# Replacements in a minibinder against a GTP pyrophosphokinase family protein

The binder covers a mostly helical surface of a GTP pyrophosphokinase family protein from Eubacteriales, along with neighbouring strand and loop residues. All structures are predictions, and binding outcomes are computed from them rather than measured.

Target sequence: MQKVMDQVLRFLAGIKEQDTKIYEYCIHRIKSPESMKQKLLNKELEVTSSNALLEITDGVGIRIICAFLDDVYAVVDQIKSNPEWQLLKNKDYIAKPKPNGYRSYHLVILVDTDTITIPVEIQIRTISQDSWANLEHQMKYKKEITNRELIQQELKRCADEFASTDVSMQTIRELIMEFDSE

Starting binder: DDDDEEAEEDFRKFLAAQRQLQALIRRLREAGDGDDDEEERRELLSAIEAVYELKVFYYKAYLKRKHQ

Predicted complex (target, then binder):
């Protein structure tokens, strides 16, 4: 898994060398053996290396954080353009947000090694989308809160406000570029 | 500890920049688009760009602290 992680990270670093503002930050992780085992048990699957590799697509995880919406889609297009990687999943939760307001772009690619094929999950987000996801995750792990439904509604409203800001900043970026080109 | 306090301060500054940004965007929408209003619109766009750079900077600082 680490060699596959390093291969994808080198590709992403190459993208940033050609366009230094295309993304701002990259986070990566590999699931522990215990987390992989527990996920297989929760799926009622036999705990084997084959099941871990075939049935778990987020064992290798990468998250890319961008300043602008168009940059998210530019990163997605660059990843899809790599002919060596098969695209297993392609989910645009920016265009079709989850009911709770979650927005992100999710890809799962299949990366070949000399011996095996390993899935890599890549999440591409704006700064606002990532900040919201972190806040929602923190609230989710707080147990019964007296006003859970109200807090979920306020989180949804905040997600919509962040999304509106992302759209506005995309438009404003274009306005600023036109102004400077005169 | 001190690292957690610094990360919390960076996240708080990120949120403050977000609020400033929203206010500036609102002023831009309310500004006129005539010749008399062009200087105000240029000043608002410049301020929006600067605040957005701060928003990005503080969130990156937060992430670096959290993922050390």
């Amino acid at each position: 898994m680490q060699k596959v992680m390093d291969q994808v990270l080198r590709f992403l670093a190459g993208i940033k060398e050609q366009d230094t503002k295309i993304y701002e930050y990259c986070i990566h992780r590999i699931k522990s053996p215990e987390s992989m085992k527990q996920k297989l048990l929760n799926k009622e699957l036999e705990v084997t290396s084959s099941n871990a590799l075939l049935e778990i697509t987020d064992g290798v995880g990468i998250r890319i954080i961008c300043a602008f919406l168009d940059d998210v889609y530019a990163v997605v297009d660059q990843i899809k353009s790599n002919p060596e990687w098969q695209l297993l999943k392609n989910k645009d939760y920016i265009a079709k947000p989850k009911p709770n307001g979650y927005r992100s772009y999710h890809l799962v690619i299949l990366v070949d090694t000399d011996t095996i094929t390993i899935p890599v999950e890549i999440q591409i987000r704006t700064i606002s989308q990532d900040s919201w996801a972190n806040l929602e995750h923190q609230m989710k792990y707080k147990k019964e809160i007296t006003n859970r439904e109200l807090i979920q509604q306020e989180l949804k409203r905040c997600a919509d406000e962040f999304a509106s800001t992302d759209v506005s900043m995309q438009t404003i970026r274009e306005l600023i570029m036109e102004f400077d080109s005169e | 500890d001190d690292d957690d306090e610094e990360a919390e301060e960076d996240f708080r500054k990120f949120l403050a920049a977000q609020r400033q940004l929203q206010a500036l965007i609102r002023r831009l929408r309310e500004a006129g688009d005539g010749d008399d209003d062009e200087e105000e619109r240029r000043e608002l766009l410049s301020a929006i760009e600067a605040v957005y750079e701060l928003k990005v900077f503080y969130y990156k600082a937060y992430l670096k602290r959290k993922h050390q």

The 68-residue binder lays two helices against the target. Helix 1 runs past target Ser131, Phe162, Thr165 and Ile172, while helix 2 reaches from target Phe179 to Tyr25. Each step is made on, and compared with, the best design so far, called the parent sequence.

## Step 1

The pair p.Phe14Met + p.Gly34Ser is predicted to be helpful. In helix 1, Phe14 rests on target Ile127 and Ser131, whereas Met14 keeps only Ser131. Loop position 34 has no lasting target contact in either form. Binder Leu21 gains target Thr165 and binder Leu45 loses Ile176, so the contacts do not explain the improvement. This variant becomes the parent sequence.

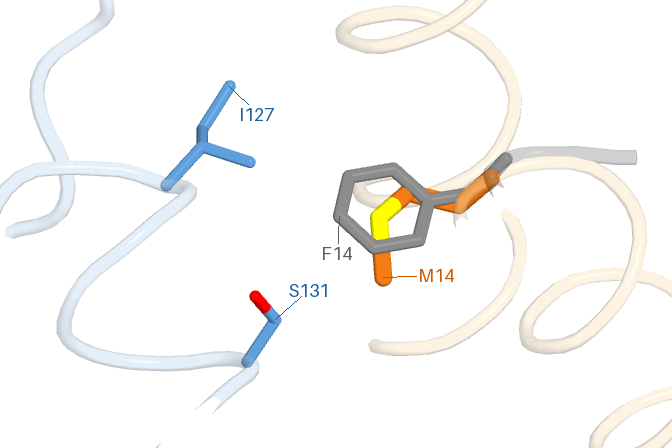
The p.Phe14Met site beside target Ile127 and Ser131, with the old side chain gray, the new one orange and target residues blue. Here and below, any dashes link polar atoms that lie close in one sampled model; the text goes by what most predictions agree on, which may be fewer bonds.

## Step 2

With p.Tyr52Val + p.Tyr59Gln + p.Leu63Phe, predicted affinity decreases sharply. No reliable pose emerges. In the parent's helix 2, Tyr52 lies against target Ala67, Phe68 and Met169, and Leu63 against Tyr25 and Ile65. Binder Tyr59 covers target Ile127 and hydrogen-bonds to Asp130, Ser131 and Asn134. Glutamine can hydrogen-bond but lacks the broad ring, a possible reason for the loss.

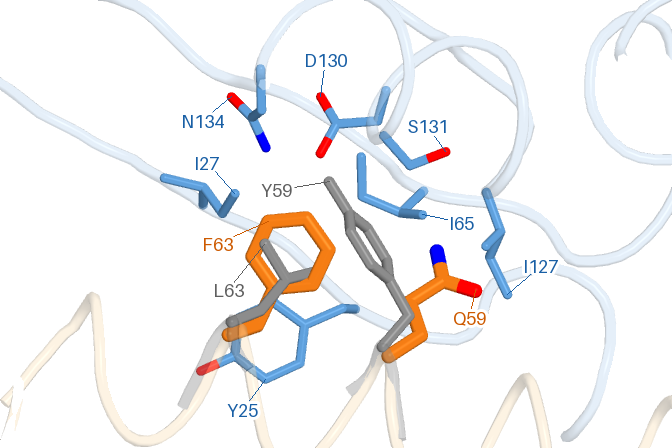
Overlaid on the parent pose, p.Tyr59Gln + p.Leu63Phe appear near target Tyr25, Ile127, Asp130 and Asn134.

## Step 3

The variant p.Arg42Tyr + p.Tyr52Leu + p.Tyr59Met is predicted to bind much more weakly. Its placement is uncertain. Binder Arg42, in helix 2, normally leans on target Phe179 and forms a salt bridge with Glu182, which tyrosine cannot do. Leu52 and Met59 also lack the hydroxyl groups of the tyrosines they replace.

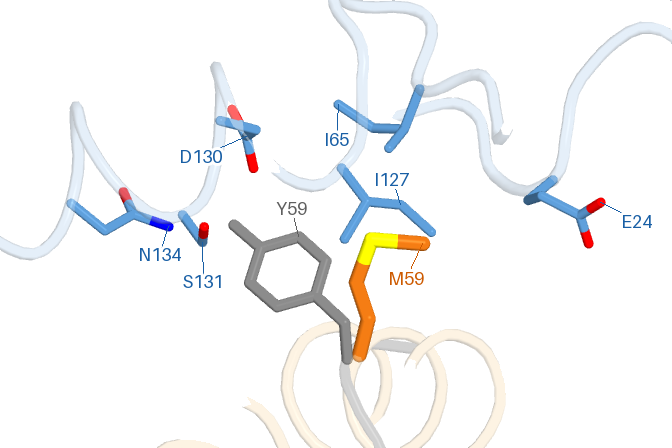
The p.Tyr59Met site near target Ile127, Asp130 and Asn134, superimposed on the parent pose.

## Step 4

Combining p.Gln18Leu + p.Tyr59Asn is predicted to be very harmful. The binder adopts a different pose. Gln18, in helix 1, contacts target Phe162 and hydrogen-bonds to Thr165, but Leu18 meets Gln170 and Thr171. Asn59 leaves the tyrosine's site and bonds to target Ser164. Losing polar anchors on both helices may permit the shift.

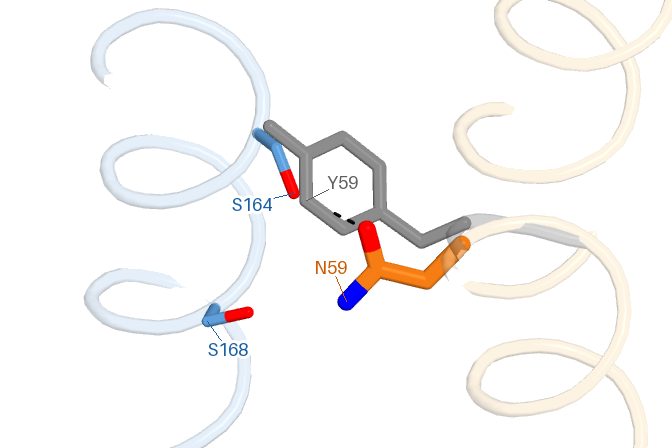
The p.Tyr59Asn site with target Ser164 and Ser168, the old binder laid onto the new pose.

## Step 5

Predicted affinity decreases steeply with p.Arg42Asp + p.Leu63Glu. The model cannot place this binder with confidence. In the parent pose, Asp42 would face target Glu182 with a like charge, and Glu63 would bring a carboxylate to the nonpolar surface of target Tyr25 and Ile65. Either could be costly.

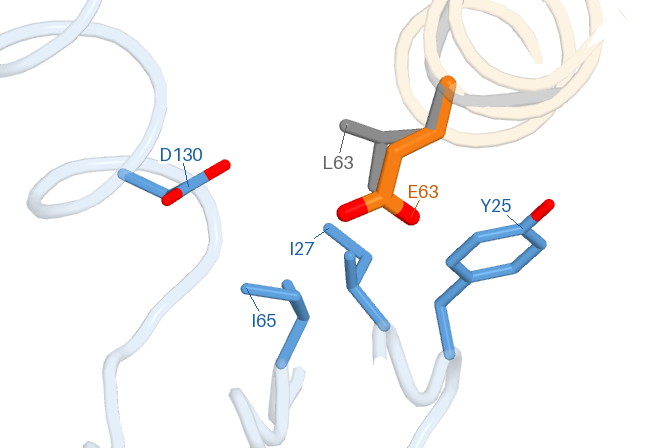
Set on the parent pose, p.Leu63Glu is shown among target Tyr25, Ile27, Ile65 and Asp130.

## Step 6

Together, p.Leu15Lys + p.Glu49Arg + p.Leu63Met are predicted to diminish binding greatly. No dependable complex results. Leu15 only grazes target Phe162 in the parent, and Met63 remains hydrophobic. Binder Glu49 sits on target Ile176 near the like-charged Asp180, so arginine might seem a better partner. The parent's contacts offer no clear explanation.

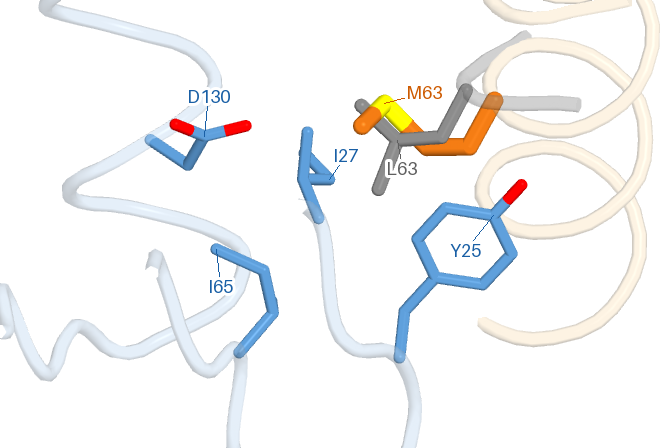
The p.Leu63Met site with target Tyr25, Ile27, Ile65 and Asp130.

## Step 7

The pair p.Phe11Leu + p.Leu15Pro is predicted to bind far more weakly. Phe11 rests on target Ser131 and Leu135, but the smaller Leu11 holds no stable contact, and neither does Pro15. Proline lacks a backbone amide hydrogen and may disturb helix 1, where Leu21 also loses target Thr165.

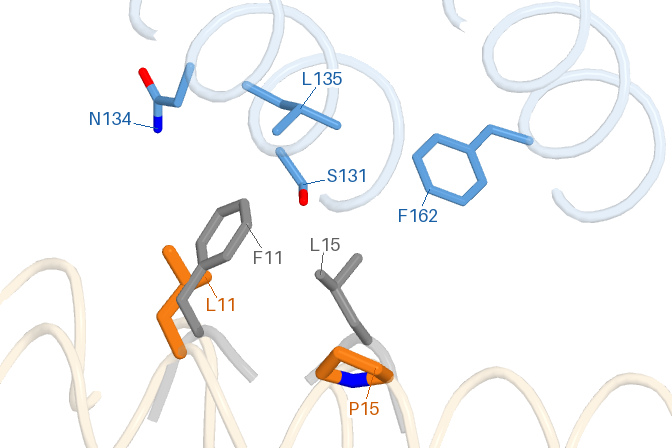
The replacements p.Phe11Leu + p.Leu15Pro beside target Ser131, Leu135 and Phe162.

## Step 8

For p.Gln18Trp + p.Tyr59Leu + p.Lys60Glu, predicted affinity decreases markedly. The pose is unresolved. Glu60 would turn binder Lys60's salt bridge with target Glu24 into a repulsion. Leu59 cannot reproduce the tyrosine's side-chain hydrogen bonds, and Trp18 adds bulk where glutamine meets target Thr165.

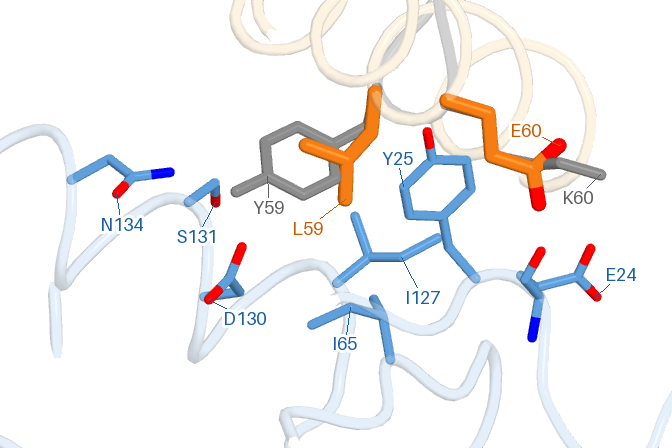
An overlay on the parent pose shows p.Tyr59Leu + p.Lys60Glu near target Glu24, Ile127 and Asp130.

## Step 9

Introducing p.Gln22Lys + p.Lys55Phe + p.Leu63Phe is predicted to be strongly harmful. Gln22 is marginal to the interface, whereas Lys22 forms a salt bridge with target Glu161. Phe55 trades lysine's hydrogen bond to target Ser128 for contact with Ile127 and Phe162. Phe63 keeps target Tyr25 but exchanges Ile65 for Ile27, and binder Val56 loses target Glu24. The new contacts apparently do not compensate.

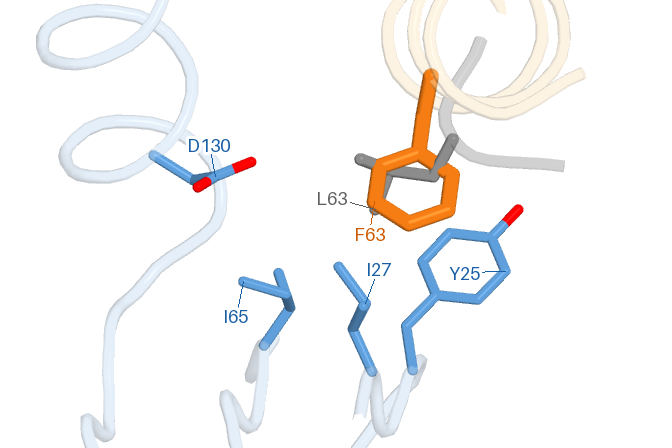
The p.Leu63Phe site among target Tyr25, Ile27, Ile65 and Asp130.

## Step 10

The set p.Ile25Val + p.Leu45Ile + p.Leu63Val is predicted to diminish binding substantially. Binder Ile25 fits against target Ser168 and Ile172, which the shorter valine scarcely reaches. Ile45 adds target Ile176 and Phe179 to Leu175, while Val63 swaps Ile65 for Ile27. Binder Gln18 and Tyr59 both lose hydrogen bonds, suggesting that even conservative replacements can unseat the helices.

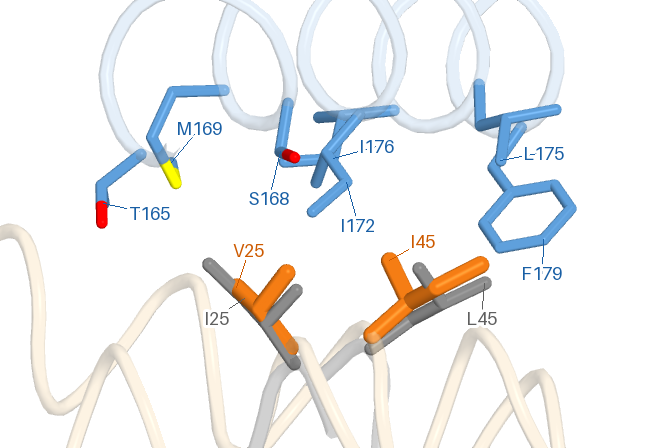
The replacements p.Leu45Ile + p.Ile25Val facing target Ser168, Ile172, Leu175, Ile176 and Phe179.

## Step 11

A binder carrying p.Gln18Asn + p.Tyr52Trp + p.Lys55Leu is predicted to bind much more weakly. Asn18 preserves glutamine's contacts. Trp52 keeps target Ala67 and Met169 but loses Phe68 and the bond to the Ala67 backbone. Leu55 gives up target Ser128 and merely brushes Ile127. The helix 2 replacements therefore seem the likelier cause.

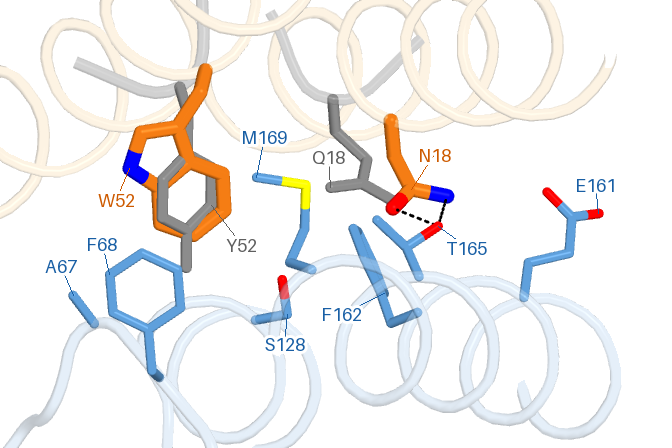
The replacements p.Tyr52Trp + p.Gln18Asn with target Ala67, Phe68, Phe162, Thr165 and Met169.

## Step 12

Predicted affinity decreases with p.Leu15Val + p.Tyr52Val + p.Tyr62Phe. Val52 retains only target Phe68, probably being too short to reach Met169 as well. Val15 loses a faint contact with target Phe162, and Phe62 still skims Asn134 but no longer Gln138. Binder Gln22 takes over the bond to target Thr165 from Gln18. A pose survives, so Val52 alone is unlikely to explain step 2.

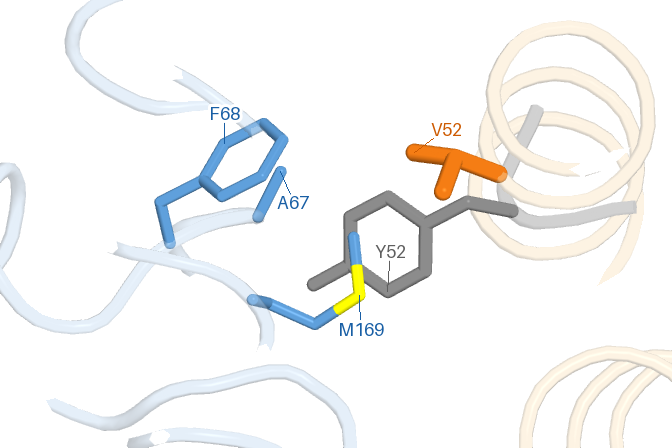
The p.Tyr52Val site beside target Ala67, Phe68 and Met169.

## Step 13

The combination p.Glu38Arg + p.Tyr52His + p.Val56Ile is predicted to boost binding. His52 keeps a ring against target Phe68 and Met169 but releases Ala67, including the backbone hydrogen bond. The larger Ile56 picks up Ala67 while retaining target Glu24 and Ile127, so the two replacements may complement each other. Position 38 has no lasting target contact before or after. Binder Leu45, Lys55 and Tyr59 gain target Ile176, Ile127 and Ile65, respectively. This variant becomes the parent sequence.

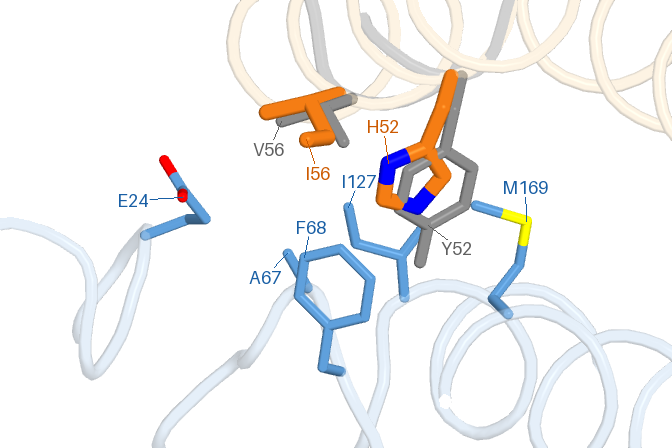
The replacements p.Tyr52His + p.Val56Ile among target Glu24, Ala67, Phe68, Ile127 and Met169.

## Step 14

Adding p.Gln18Tyr + p.Gln22Ile + p.Lys64Arg is predicted to be harmful. Tyr18 still contacts target Phe162 and Thr165, but its hydrogen bond goes to Ser128 instead of Thr165. Ile22 stays peripheral, and Arg64 rests on target Tyr25 as lysine does. Binder Met14 loses target Ser131 and Lys55 loses Ile127, perhaps because the new ring crowds them.

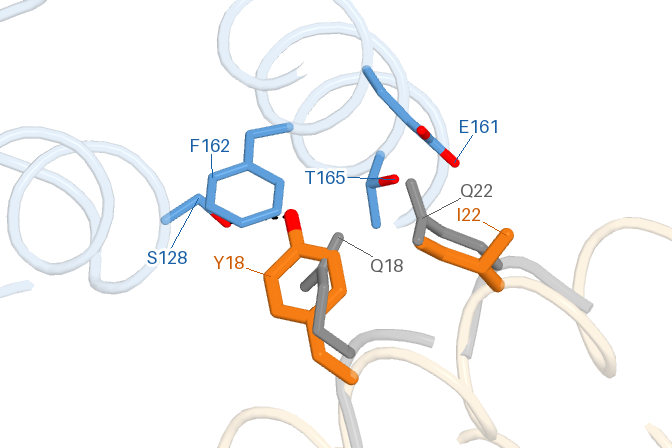
The replacements p.Gln18Tyr + p.Gln22Ile near target Ser128, Glu161, Phe162 and Thr165.

## Step 15

With p.Gln22Ala + p.Ile48Phe + p.Lys64Arg, the binder is predicted to bind far more weakly. Phe48 extends isoleucine's contacts with target Met169 and Ile172 to Ile176. Ala22 loses its light touch on the target, and Arg64 keeps target Tyr25. Binder Met14 and Gln18 lose their contacts, suggesting that bulk at position 48 may lift helix 1.

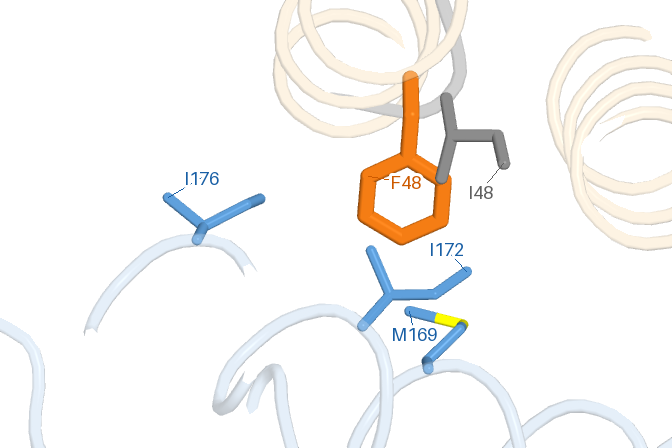
The p.Ile48Phe site against target Met169, Ile172 and Ile176.

## Step 16

The pair p.Arg29Asn + p.Ile48Met is predicted to be severely harmful. No convincing pose is found. Asparagine may be too short to keep binder Arg29's hydrogen bond to target Ser168, and flexible methionine may fit target Met169 and Ile172 less well than compact, branched isoleucine.

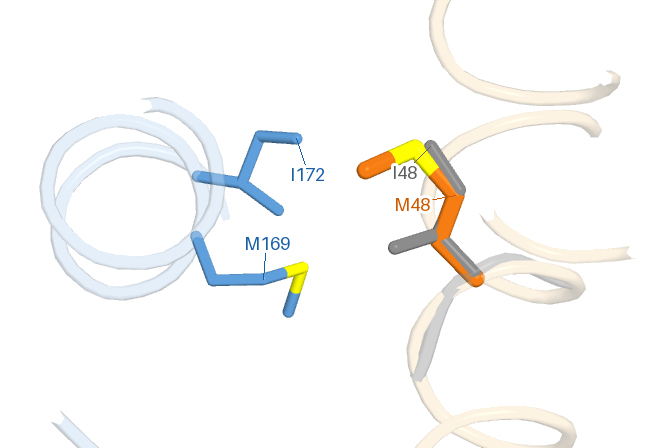
Modelled on the parent pose, p.Ile48Met lies beside target Met169 and Ile172.

## Step 17

Predicted affinity decreases greatly for p.Ile25Trp + p.Glu49Lys. The binder's position is again uncertain. Tryptophan may be too large for the space beside target Ser168 and Ile172. Lys49 would relieve the like-charge pairing with target Asp180, yet, as in step 6, a positive residue here accompanies loss of the pose.

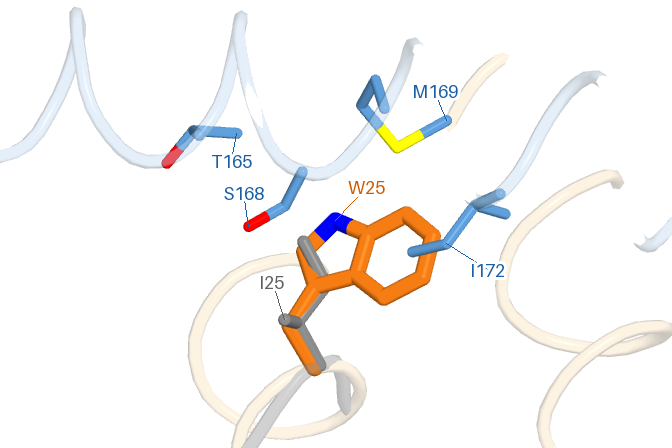
The p.Ile25Trp site, placed on the parent pose, with target Thr165, Ser168, Met169 and Ile172.

## Step 18

The replacements p.Ile56Ala + p.Tyr59Glu + p.Lys60Arg are predicted to diminish binding sharply. The model settles on no trustworthy pose. Ala56 would remove much of the packing on target Glu24, Ala67 and Ile127, and Glu59 would put a negative charge beside target Asp130. Arg60 preserves the charge that pairs with target Glu24, making it the least likely cause.

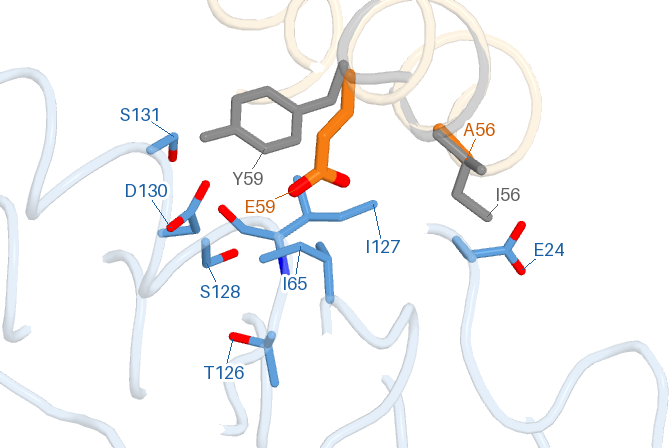
Superimposed on the parent pose, p.Tyr59Glu + p.Ile56Ala appear near target Glu24, Ile127 and Asp130.

## The resulting design

The best design comes from step 13 and carries p.Phe14Met + p.Gly34Ser + p.Glu38Arg + p.Tyr52His + p.Val56Ile. It is predicted to bind much more tightly than the starting binder, with a confidently modelled interface.

Final binder: DDDDEEAEEDFRKMLAAQRQLQALIRRLREAGDSDDDREERRELLSAIEAVHELKIFYYKAYLKRKHQ

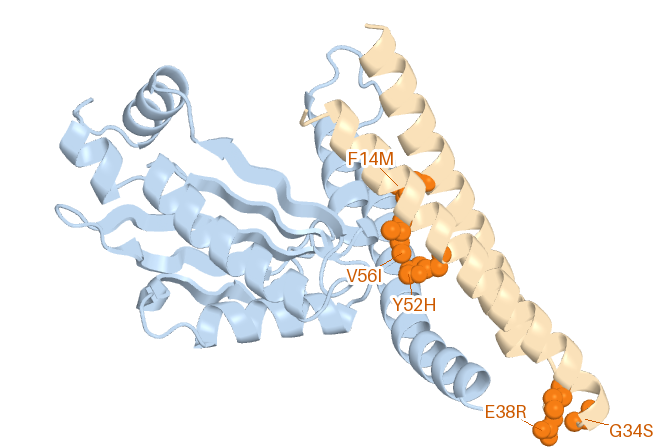
The final complex, with the target pale blue, the binder pale orange and side chains that differ from the start as orange spheres.

## What the predictions favor

No replacement is tested alone, so these preferences are inferences. The predictions favor tyrosine at binder position 59, where a ring covers target Ile65 and Ile127 and hydrogen bonds reach Asp130, Ser131 and Asn134. Every variant lacking it loses or changes the pose. Nearby, they favor binder Leu63 against target Tyr25 and Ile65, and the His52 and Ile56 pair across target Ala67, Phe68 and Met169. On helix 1, Phe11 and Met14 cover target Ser131.

The hydrophobic stripe of target Met169, Ile172, Leu175 and Ile176 appears to suit medium-sized aliphatic side chains: binder Leu21, Ile25, Leu28, Leu45 and Ile48. Polar partners complete the interface, with binder Gln18, Arg29 and Lys55 bonding to target Thr165, Ser168 and Ser128, and binder Arg42 and Lys60 pairing with target Glu182 and Glu24.

The predictions argue against proline in helix 1, large aromatics at binder positions 18, 25 and 48, acidic residues at 42, 59, 60 and 63, and basic residues at 49. They also disfavor extra local contacts that come at the cost of those holding both helices in place.